User: The target is an archaeal PadR family transcriptional regulator.

Target sequence: MPIERLKKKTREELLWPYLLKLLLIEPAYAYELRKKVNENFGWKPPLTTSYTVLYRLERKEYITGTWEKEKGRPRKYYQITDKGEDLLKEGRSYFKDLQEKLFEDLDQLI

Starting binder: DELSEIKFELRQILGELKKEFQKVHEKIENLDEELEKLEEMLKNSSSGDSEEIKKLIKEVDEEIIIYGKKEVKIVERIIEVDDLLEIVKEI

Co-folded model of the target and the binder:
């Protein structure tokens, strides 16, 4: 179904904006982020995908990761960077333009 | 043909890396559970047992660090194989 494929393409295949948005709200541990995506956006990303996207974002310096002790346990802790904020702004501009071009005049044409 | 065989081998490697990632991630979760049990035992312990429990906690913490580093390296390898698959798809 076209709409179900659109949802898939804009969820797990487009995970980075969800992760950057959550990290813009507050820094977080890697193990928390799958749950936070579910709580804030209503879908749960796959485990492997979540970690590979985080490490790609870190490699490109859109986020920074440090090993922090949480209750004495070393956990990977992520923060968004200025570069990551700029990327999220670019994504917003792209989706705004796309929405305007595809859908804004839809009711006028139907 | 040669390109199809390369894609097949890369997909096999990717599948094994994902399985290894899941095993390492699960091991870390099990170590986290063990640590919680040890911390509860420490909280409830008499003075005579507390030093041995603290030693066990330190050993579990060290294992978590080791497996955490292993997890990162597996993810890096998964990313490398994914990147290679994308290159081969465009040929």
């Amino acid at each position: 179904m076209p709409i179900e494929r659109l949802k898939k393409k804009t969820r797990e295949e487009l995970l980075w904006p969800y992760l950057l948005k959550l990290l813009l709200i507050e820094p977080a541990y890697a193990y928390e982020l799958r749950k936070k995506v579910n709580e804030n956006f209503g879908w749960k990303p796959p485990l492997t995908t979540s970690y590979t996207v985080l490490y790609r974002l870190e490699r490109k310096e859109y986020i920074t990761g440090t090993w922090e002790k949480e209750k004495g346990r070393p956990r990977k802790y992520y923060q968004i960077t200025d570069k990551g904020e700029d990327l999220l702004k670019e994504g917003r501009s792209y989706f705004k333009d796309l929405q305007e071009k595809l859908f804004e005049d839809l009711d006028q044409l139907i | 043909d040669e390109l199809s065989e390369i894609k097949f081998e890369l997909r096999q490697i990717l599948g094994e890396l994902k399985k290894e990632f899941q095993k390492v991630h699960e091991k870390i979760e099990n170590l986290d559970e063990e640590l919680e049990k040890l911390e509860e035992m420490l909280k409830n312990s008499s003075s005579g047992d507390s030093e041995e429990i603290k030693k066990l906690i330190k050993e579990v913490d060290e294992e978590i660090i080791i497996y955490g580093k292993k997890e990162v390296k597996i993810v890096e390898r998964i990313i490398e194989v994914d990147d290679l698959l994308e290159i081969v798809k465009e040929i």

All structures here, and all judgments of whether binding rises, falls or holds, are computed rather than measured.

In the binder, E36 packs against target R73 and forms a salt bridge with it, while V75 rests on target Y51, T52 and Y55. Does E36D+V75I leave predicted binding unchanged?

Model: No, predicted binding goes up, and this design becomes the parent. The shorter D36 keeps the salt bridge but loses the packing. I75 meets the same target residues as valine, and its extra carbon may fill the space by the tyrosines better, though either swap could be responsible.

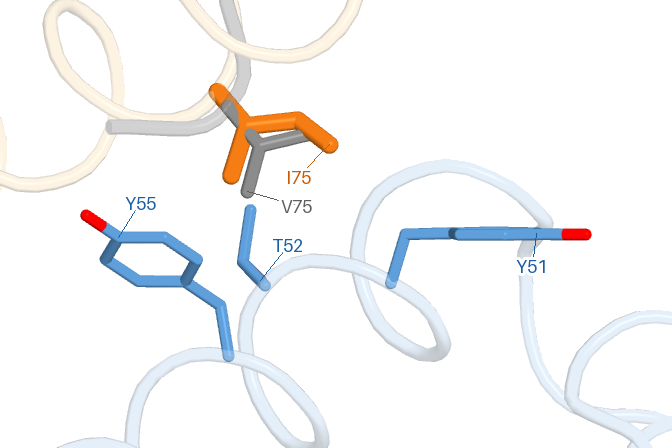
V75I beside target Y51, T52 and Y55, with the old side chain gray, the new one orange and target residues blue. These views use one predicted model apiece and draw its polar contacts as dashes; the description keeps to bonds found in a majority of the models.

User: Binder F21 lies against target L47, T48 and Y51, and binder L35 against target R73. Would F21Y+L35W be predicted to disrupt binding?

Model: Yes, modelled binding is badly disrupted, so the parent stays. The binder has no reliable placement, leaving the new contacts unknown. A hydroxyl may be unwelcome in the largely nonpolar patch around F21, or tryptophan may be too bulky.

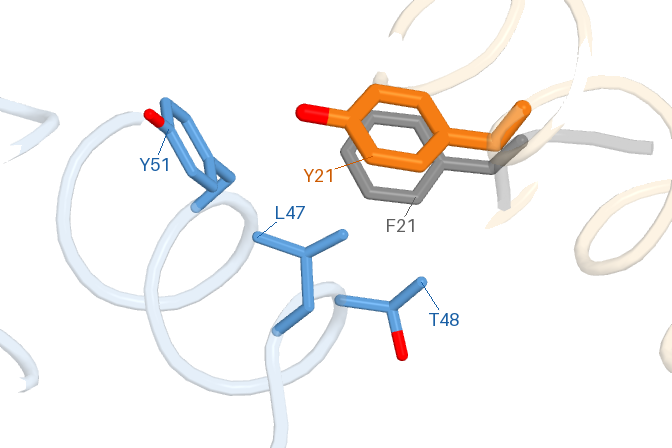
F21Y with target L47, T48 and Y51.

User: Binder H25 touches target L47 and Y51, E76 packs and hydrogen-bonds with target Y55, and I79 contacts target T52, Y55 and R56. Is H25G+E76F+I79M expected to increase affinity?

Model: No; a large decrease is expected, and the swaps are dropped. The pose is uncertain, but glycine removes a packing side chain and tends to loosen helices, while phenylalanine cannot make glutamate's hydrogen bond. Either could contribute, as could methionine.

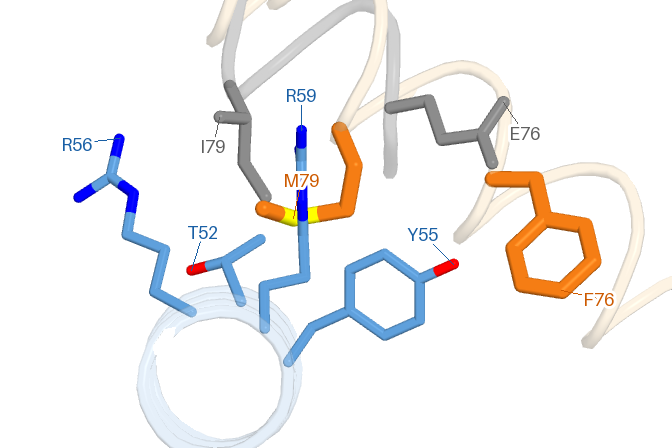
I79M and E76F near target T52, Y55, R56 and R59.

User: Binder I75 sits on target Y51, T52 and Y55, and binder D82 pairs with target R56. Describe the change in predicted affinity from I75Y+D82N.

Model: Predicted affinity falls steeply, and the parent is kept. No dependable pose emerges. Tyrosine may overfill a site that accommodates valine or isoleucine, and asparagine lacks the charge for a salt bridge.

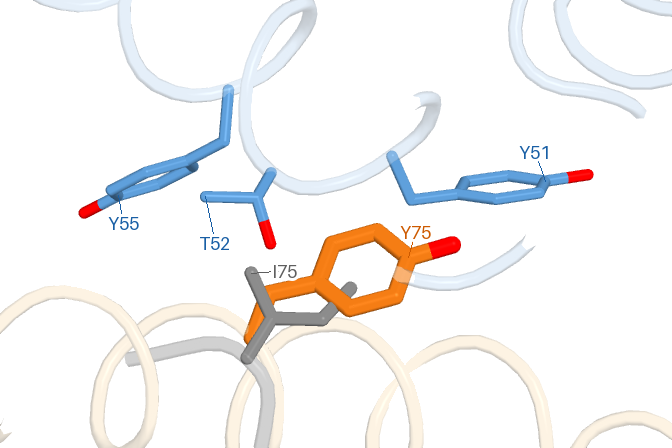
I75Y among target Y51, T52 and Y55.

User: Binder D36 forms a salt bridge with target R73, and binder I79 lies on target T52, Y55 and R56. How does modelled binding shift, if at all, with D36R+I79W?

Model: It shifts downward in the prediction, so neither swap is kept. With the placement in doubt, I can only suggest that R36 repels the target arginine or that tryptophan crowds the target helix.

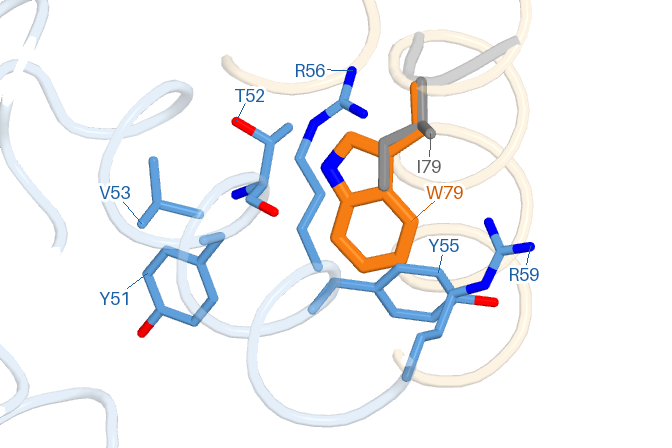
I79W laid onto the parent's pose, with target Y51, T52, V53, Y55, R56 and R59.

User: Binder L35 packs on target R73, D36 pairs with that arginine, and D82 pairs with target R56. Does L35Q+D36P+D82Y leave predicted binding unchanged?

Model: No, predicted binding goes down, and the parent stands. The model cannot settle on a pose. The swaps remove acidic partners of both arginines, and proline may also distort the binder's first helix.

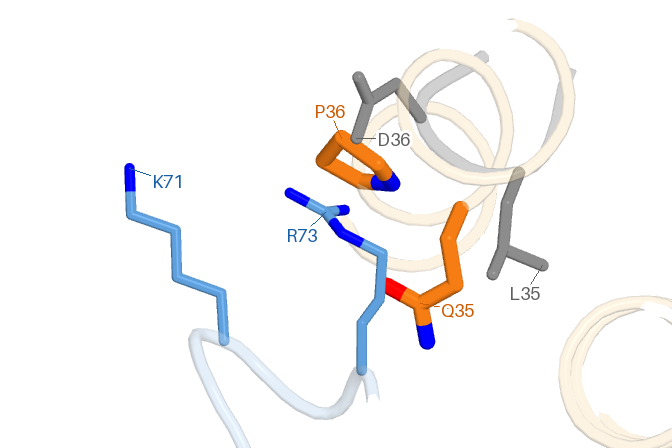
L35Q and D36P near target K71 and R73.

User: Binder D32 makes a salt bridge with target R75, while L35 packs on target R73 and E39 pairs with its charge. Would D32K+L35F+E39R be predicted to disrupt binding?

Model: Yes, modelled binding is severely disrupted, and the design is set aside. There is no trustworthy pose, but turning both acids into bases beside this positive stretch of the target plausibly causes repulsion. The part played by phenylalanine is unclear.

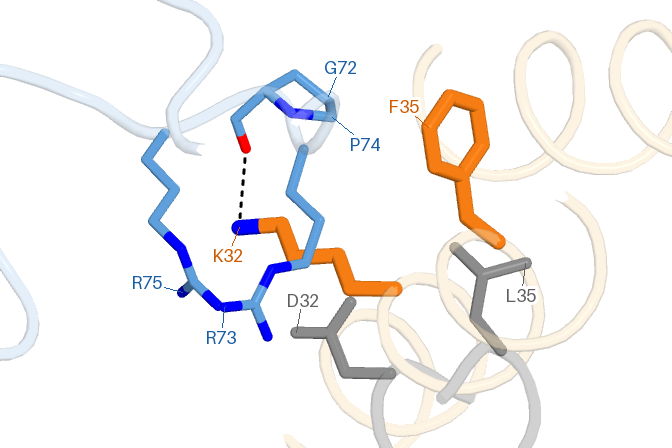
D32K and L35F beside target G72, R73, P74 and R75.

User: Binder D32 and E39 pair with target R75 and R73 respectively, and binder I79 touches target T52, Y55 and R56. Is D32E+E39K+I79Q expected to increase affinity?

Model: No; a decrease is expected, so the parent remains. The binder shifts: E32 pairs with target R73, K39 has no lasting contact, and Q79 touches only target Y55. Binder I65, K69 and E71 gain contacts along target G72 to P74, but H25 loses target Y51, and I75 loses target T52 and Y55. That lost packing may outweigh the gains.

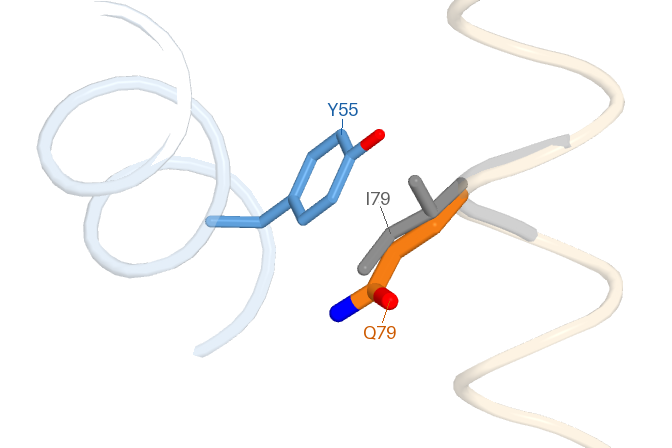
I79Q by target Y55, with the parent laid onto the new pose.

User: Binder D32 pairs with target R75, and binder L35 leans on target R73. Describe the change in predicted affinity from D32Q+L35E.

Model: Predicted affinity holds about steady, and the parent is retained. Q32 only grazes target R73 and R75, while E35 still packs on R73. Either the lost salt bridge is dispensable or the new acid nearby makes up for it.

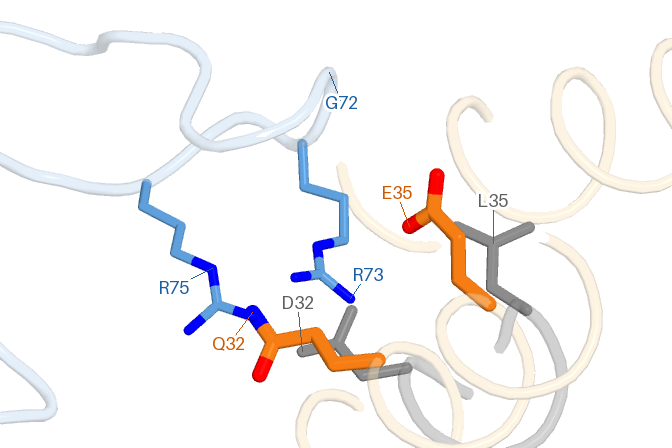
D32Q and L35E near target G72, R73 and R75.

User: Binder Q22 just brushes target T48, and binder D82 has its salt bridge to target R56. How does modelled binding shift, if at all, with Q22L+D82K?

Model: Modelled binding shifts downward, and both swaps are discarded. L22 gains packing on target L47 and T48, but K82 makes only faint contact with target T52 and R56. Replacing an attraction to R56 with a like charge probably costs more than the leucine adds.

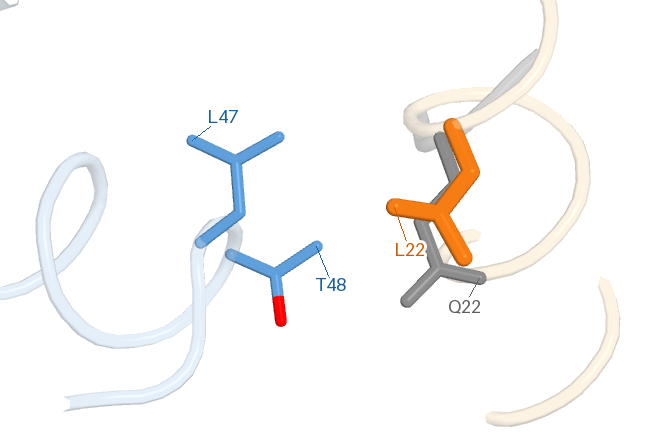
Q22L next to target L47 and T48.

User: Binder L35 packs against target R73, and binder E39 forms a salt bridge with it. Does L35Y+E39K leave predicted binding unchanged?

Model: Yes, it is essentially unchanged in the prediction, and the parent carries on. Y35 packs on the arginine, while K39 finds no stable partner. Position 35 can apparently hold a ring, and the E39 salt bridge seems expendable, unless tyrosine offsets its loss.

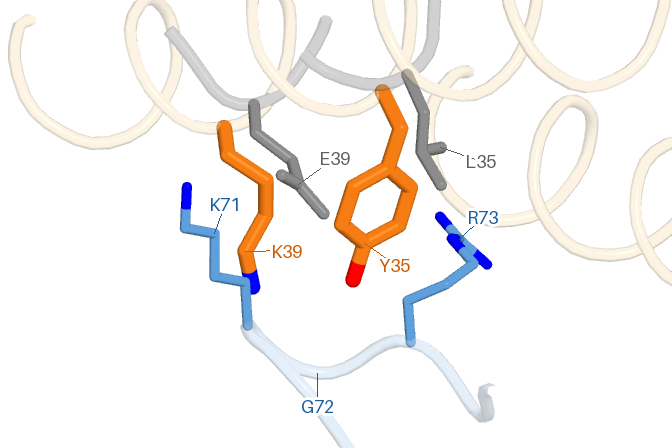
L35Y and E39K by target K71, G72 and R73.

User: Binder F21 rests on target L47, T48 and Y51, Q22 skims target T48, and L35 touches target R73. Would F21W+Q22N+L35F be predicted to disrupt binding?

Model: Yes, modelled binding weakens, so the parent stays. The pose is unreliable. Since tyrosine was tolerated at 35, I suspect the larger ring at 21 fits poorly, though these swaps are not tested separately.

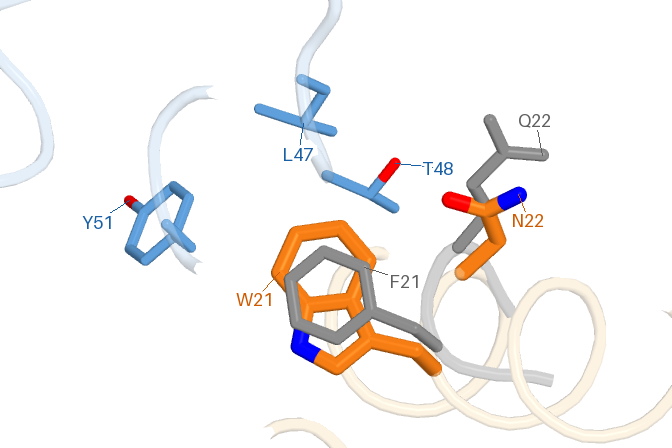
F21W and Q22N with target L47, T48 and Y51.

User: Binder E39 pairs with target R73, and binder D83 with target R56. Is E39K+D83H expected to increase affinity?

Model: No; a decrease is expected, and the parent is unchanged. The binder cannot be placed with confidence. E39K was tolerated alongside L35Y, which points tentatively to the lost charge at 83, or to the combined loss of both acids.

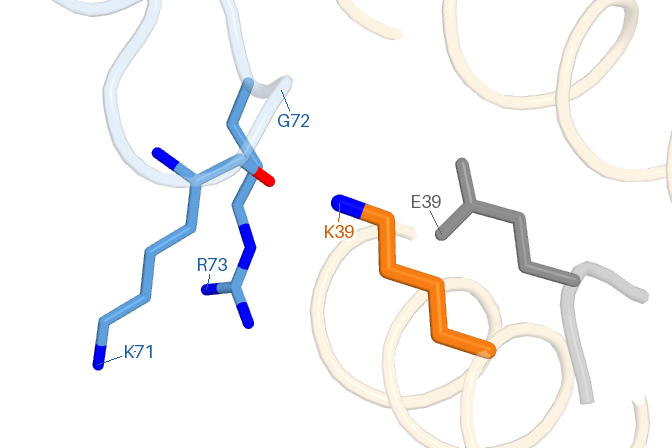
E39K near target K71, G72 and R73.

User: In the parent, binder I64 and V72 have no consistent target contact, while I79 packs on target T52, Y55 and R56. Describe the change in predicted affinity from I64F+V72Q+I79D.

Model: Predicted affinity rises sharply, making this the new parent. F64 packs on target R73 and P74, and Q72 lightly touches target Y55, W67 and K76. D79 stays against target Y55 and forms salt bridges with target R56 and R59.

Elsewhere, binder D32 gains packing, a salt bridge and a backbone hydrogen bond with target R73, while binder E76 loses its hydrogen bond to target Y55. The ring's longer reach and the added charge pairing are both plausible causes, but no swap can take sole credit.

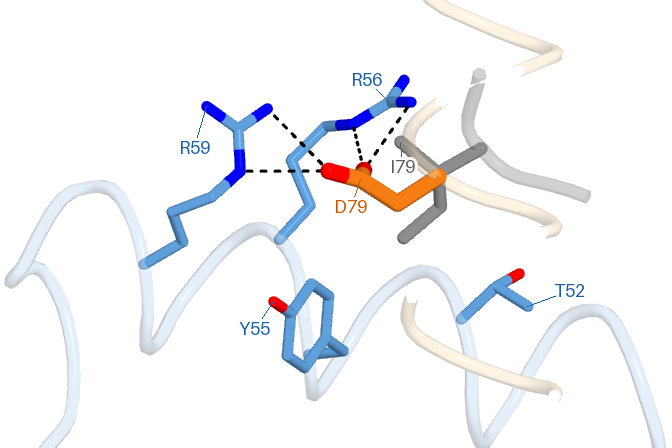
I79D facing target T52, Y55, R56 and R59.

User: Binder D61 makes no steady contact, and binder D79 touches target Y55 and pairs with target R56 and R59. How does modelled binding shift, if at all, with D61N+D79V?

Model: Modelled binding shifts upward, and this design takes over as parent. N61 grazes target G72 and R73, and V79 packs on target T52, Y55 and R56. Binder I65 gains packing on target P74, while binder K18 loses its packing on target T48, and binder D32 its packing on target R73.

The salt bridges from 79 therefore seem unnecessary. Compact valine may fit well while neighbouring acids serve the arginines, although N61 could also contribute.

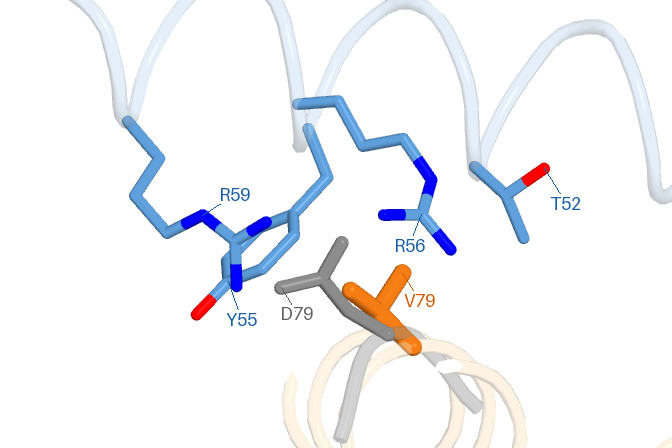
D79V against target T52, Y55, R56 and R59.

User: Binder S50 has no regular contact with the target, and binder D82 pairs with target R56. Does S50A+D82E leave predicted binding unchanged?

Model: Yes, predicted binding is about the same, so the parent is kept. A50 likewise makes no steady contact, and E82 preserves the salt bridge, suggesting that charge matters more than length here.

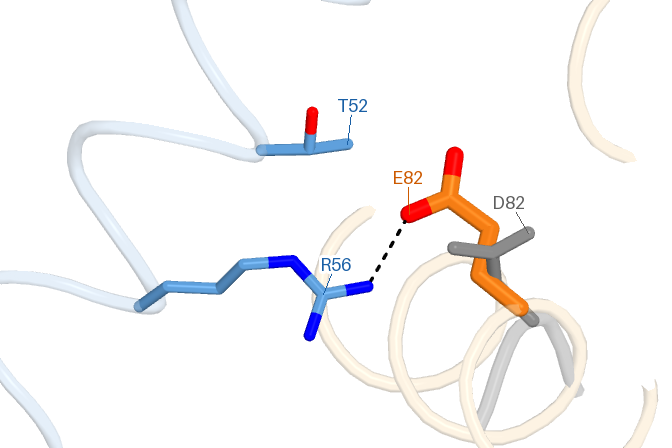
D82E beside target T52 and R56.

User: Which design is best overall, and what does this target want from a binder?

Model: The best carries E36D+D61N+I64F+V72Q+V75I+I79V. It is predicted to bind far better than the start, with a confidently modelled interface.

Final binder: DELSEIKFELRQILGELKKEFQKVHEKIENLDEELDKLEEMLKNSSSGDSEEIKKLIKEVNEEFIIYGKKEQKIIERIVEVDDLLEIVKEI

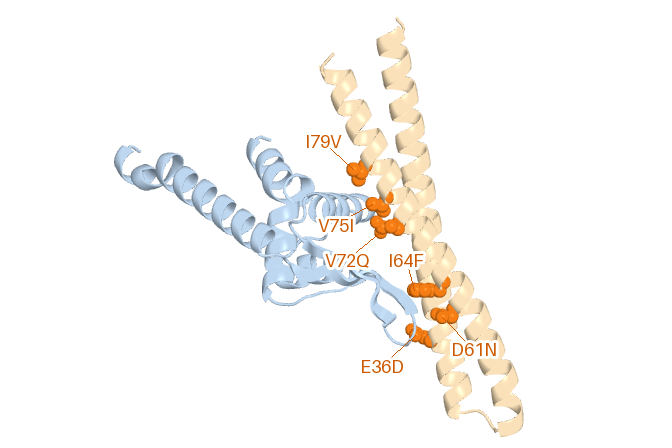
The whole final complex, with the target pale blue, the binder pale orange and side chains that differ from the start as orange spheres.

The predictions favor close packing on the target helix bearing L47, T48, Y51, T52 and Y55. The binder supplies phenylalanine at 21, histidine at 25, and branched nonpolar residues at 75, 78 and 79, with E76 also against target Y55. Position 79 seems to prefer something small, as valine and aspartate both appear in improved designs.

They also favor acids facing the target's positive charges: binder D82 (or glutamate) and D83 near target R56 and R59, and binder D32, D36 and E39 near target K71, R73 and R75. Beside these, binder F64 and I65 cover target P74, and binder Q72 meets target W67. Position 35 is more forgiving, accepting leucine, glutamate or tyrosine.

The predictions disfavor larger rings at 21, 75 or 79, glycine at 25, proline at 36, and loss of the acid at 82 or 83. Positive charges facing the arginines generally fare poorly too, though lysine at 39 can be tolerated. Because every swap came with others, these preferences remain inferences.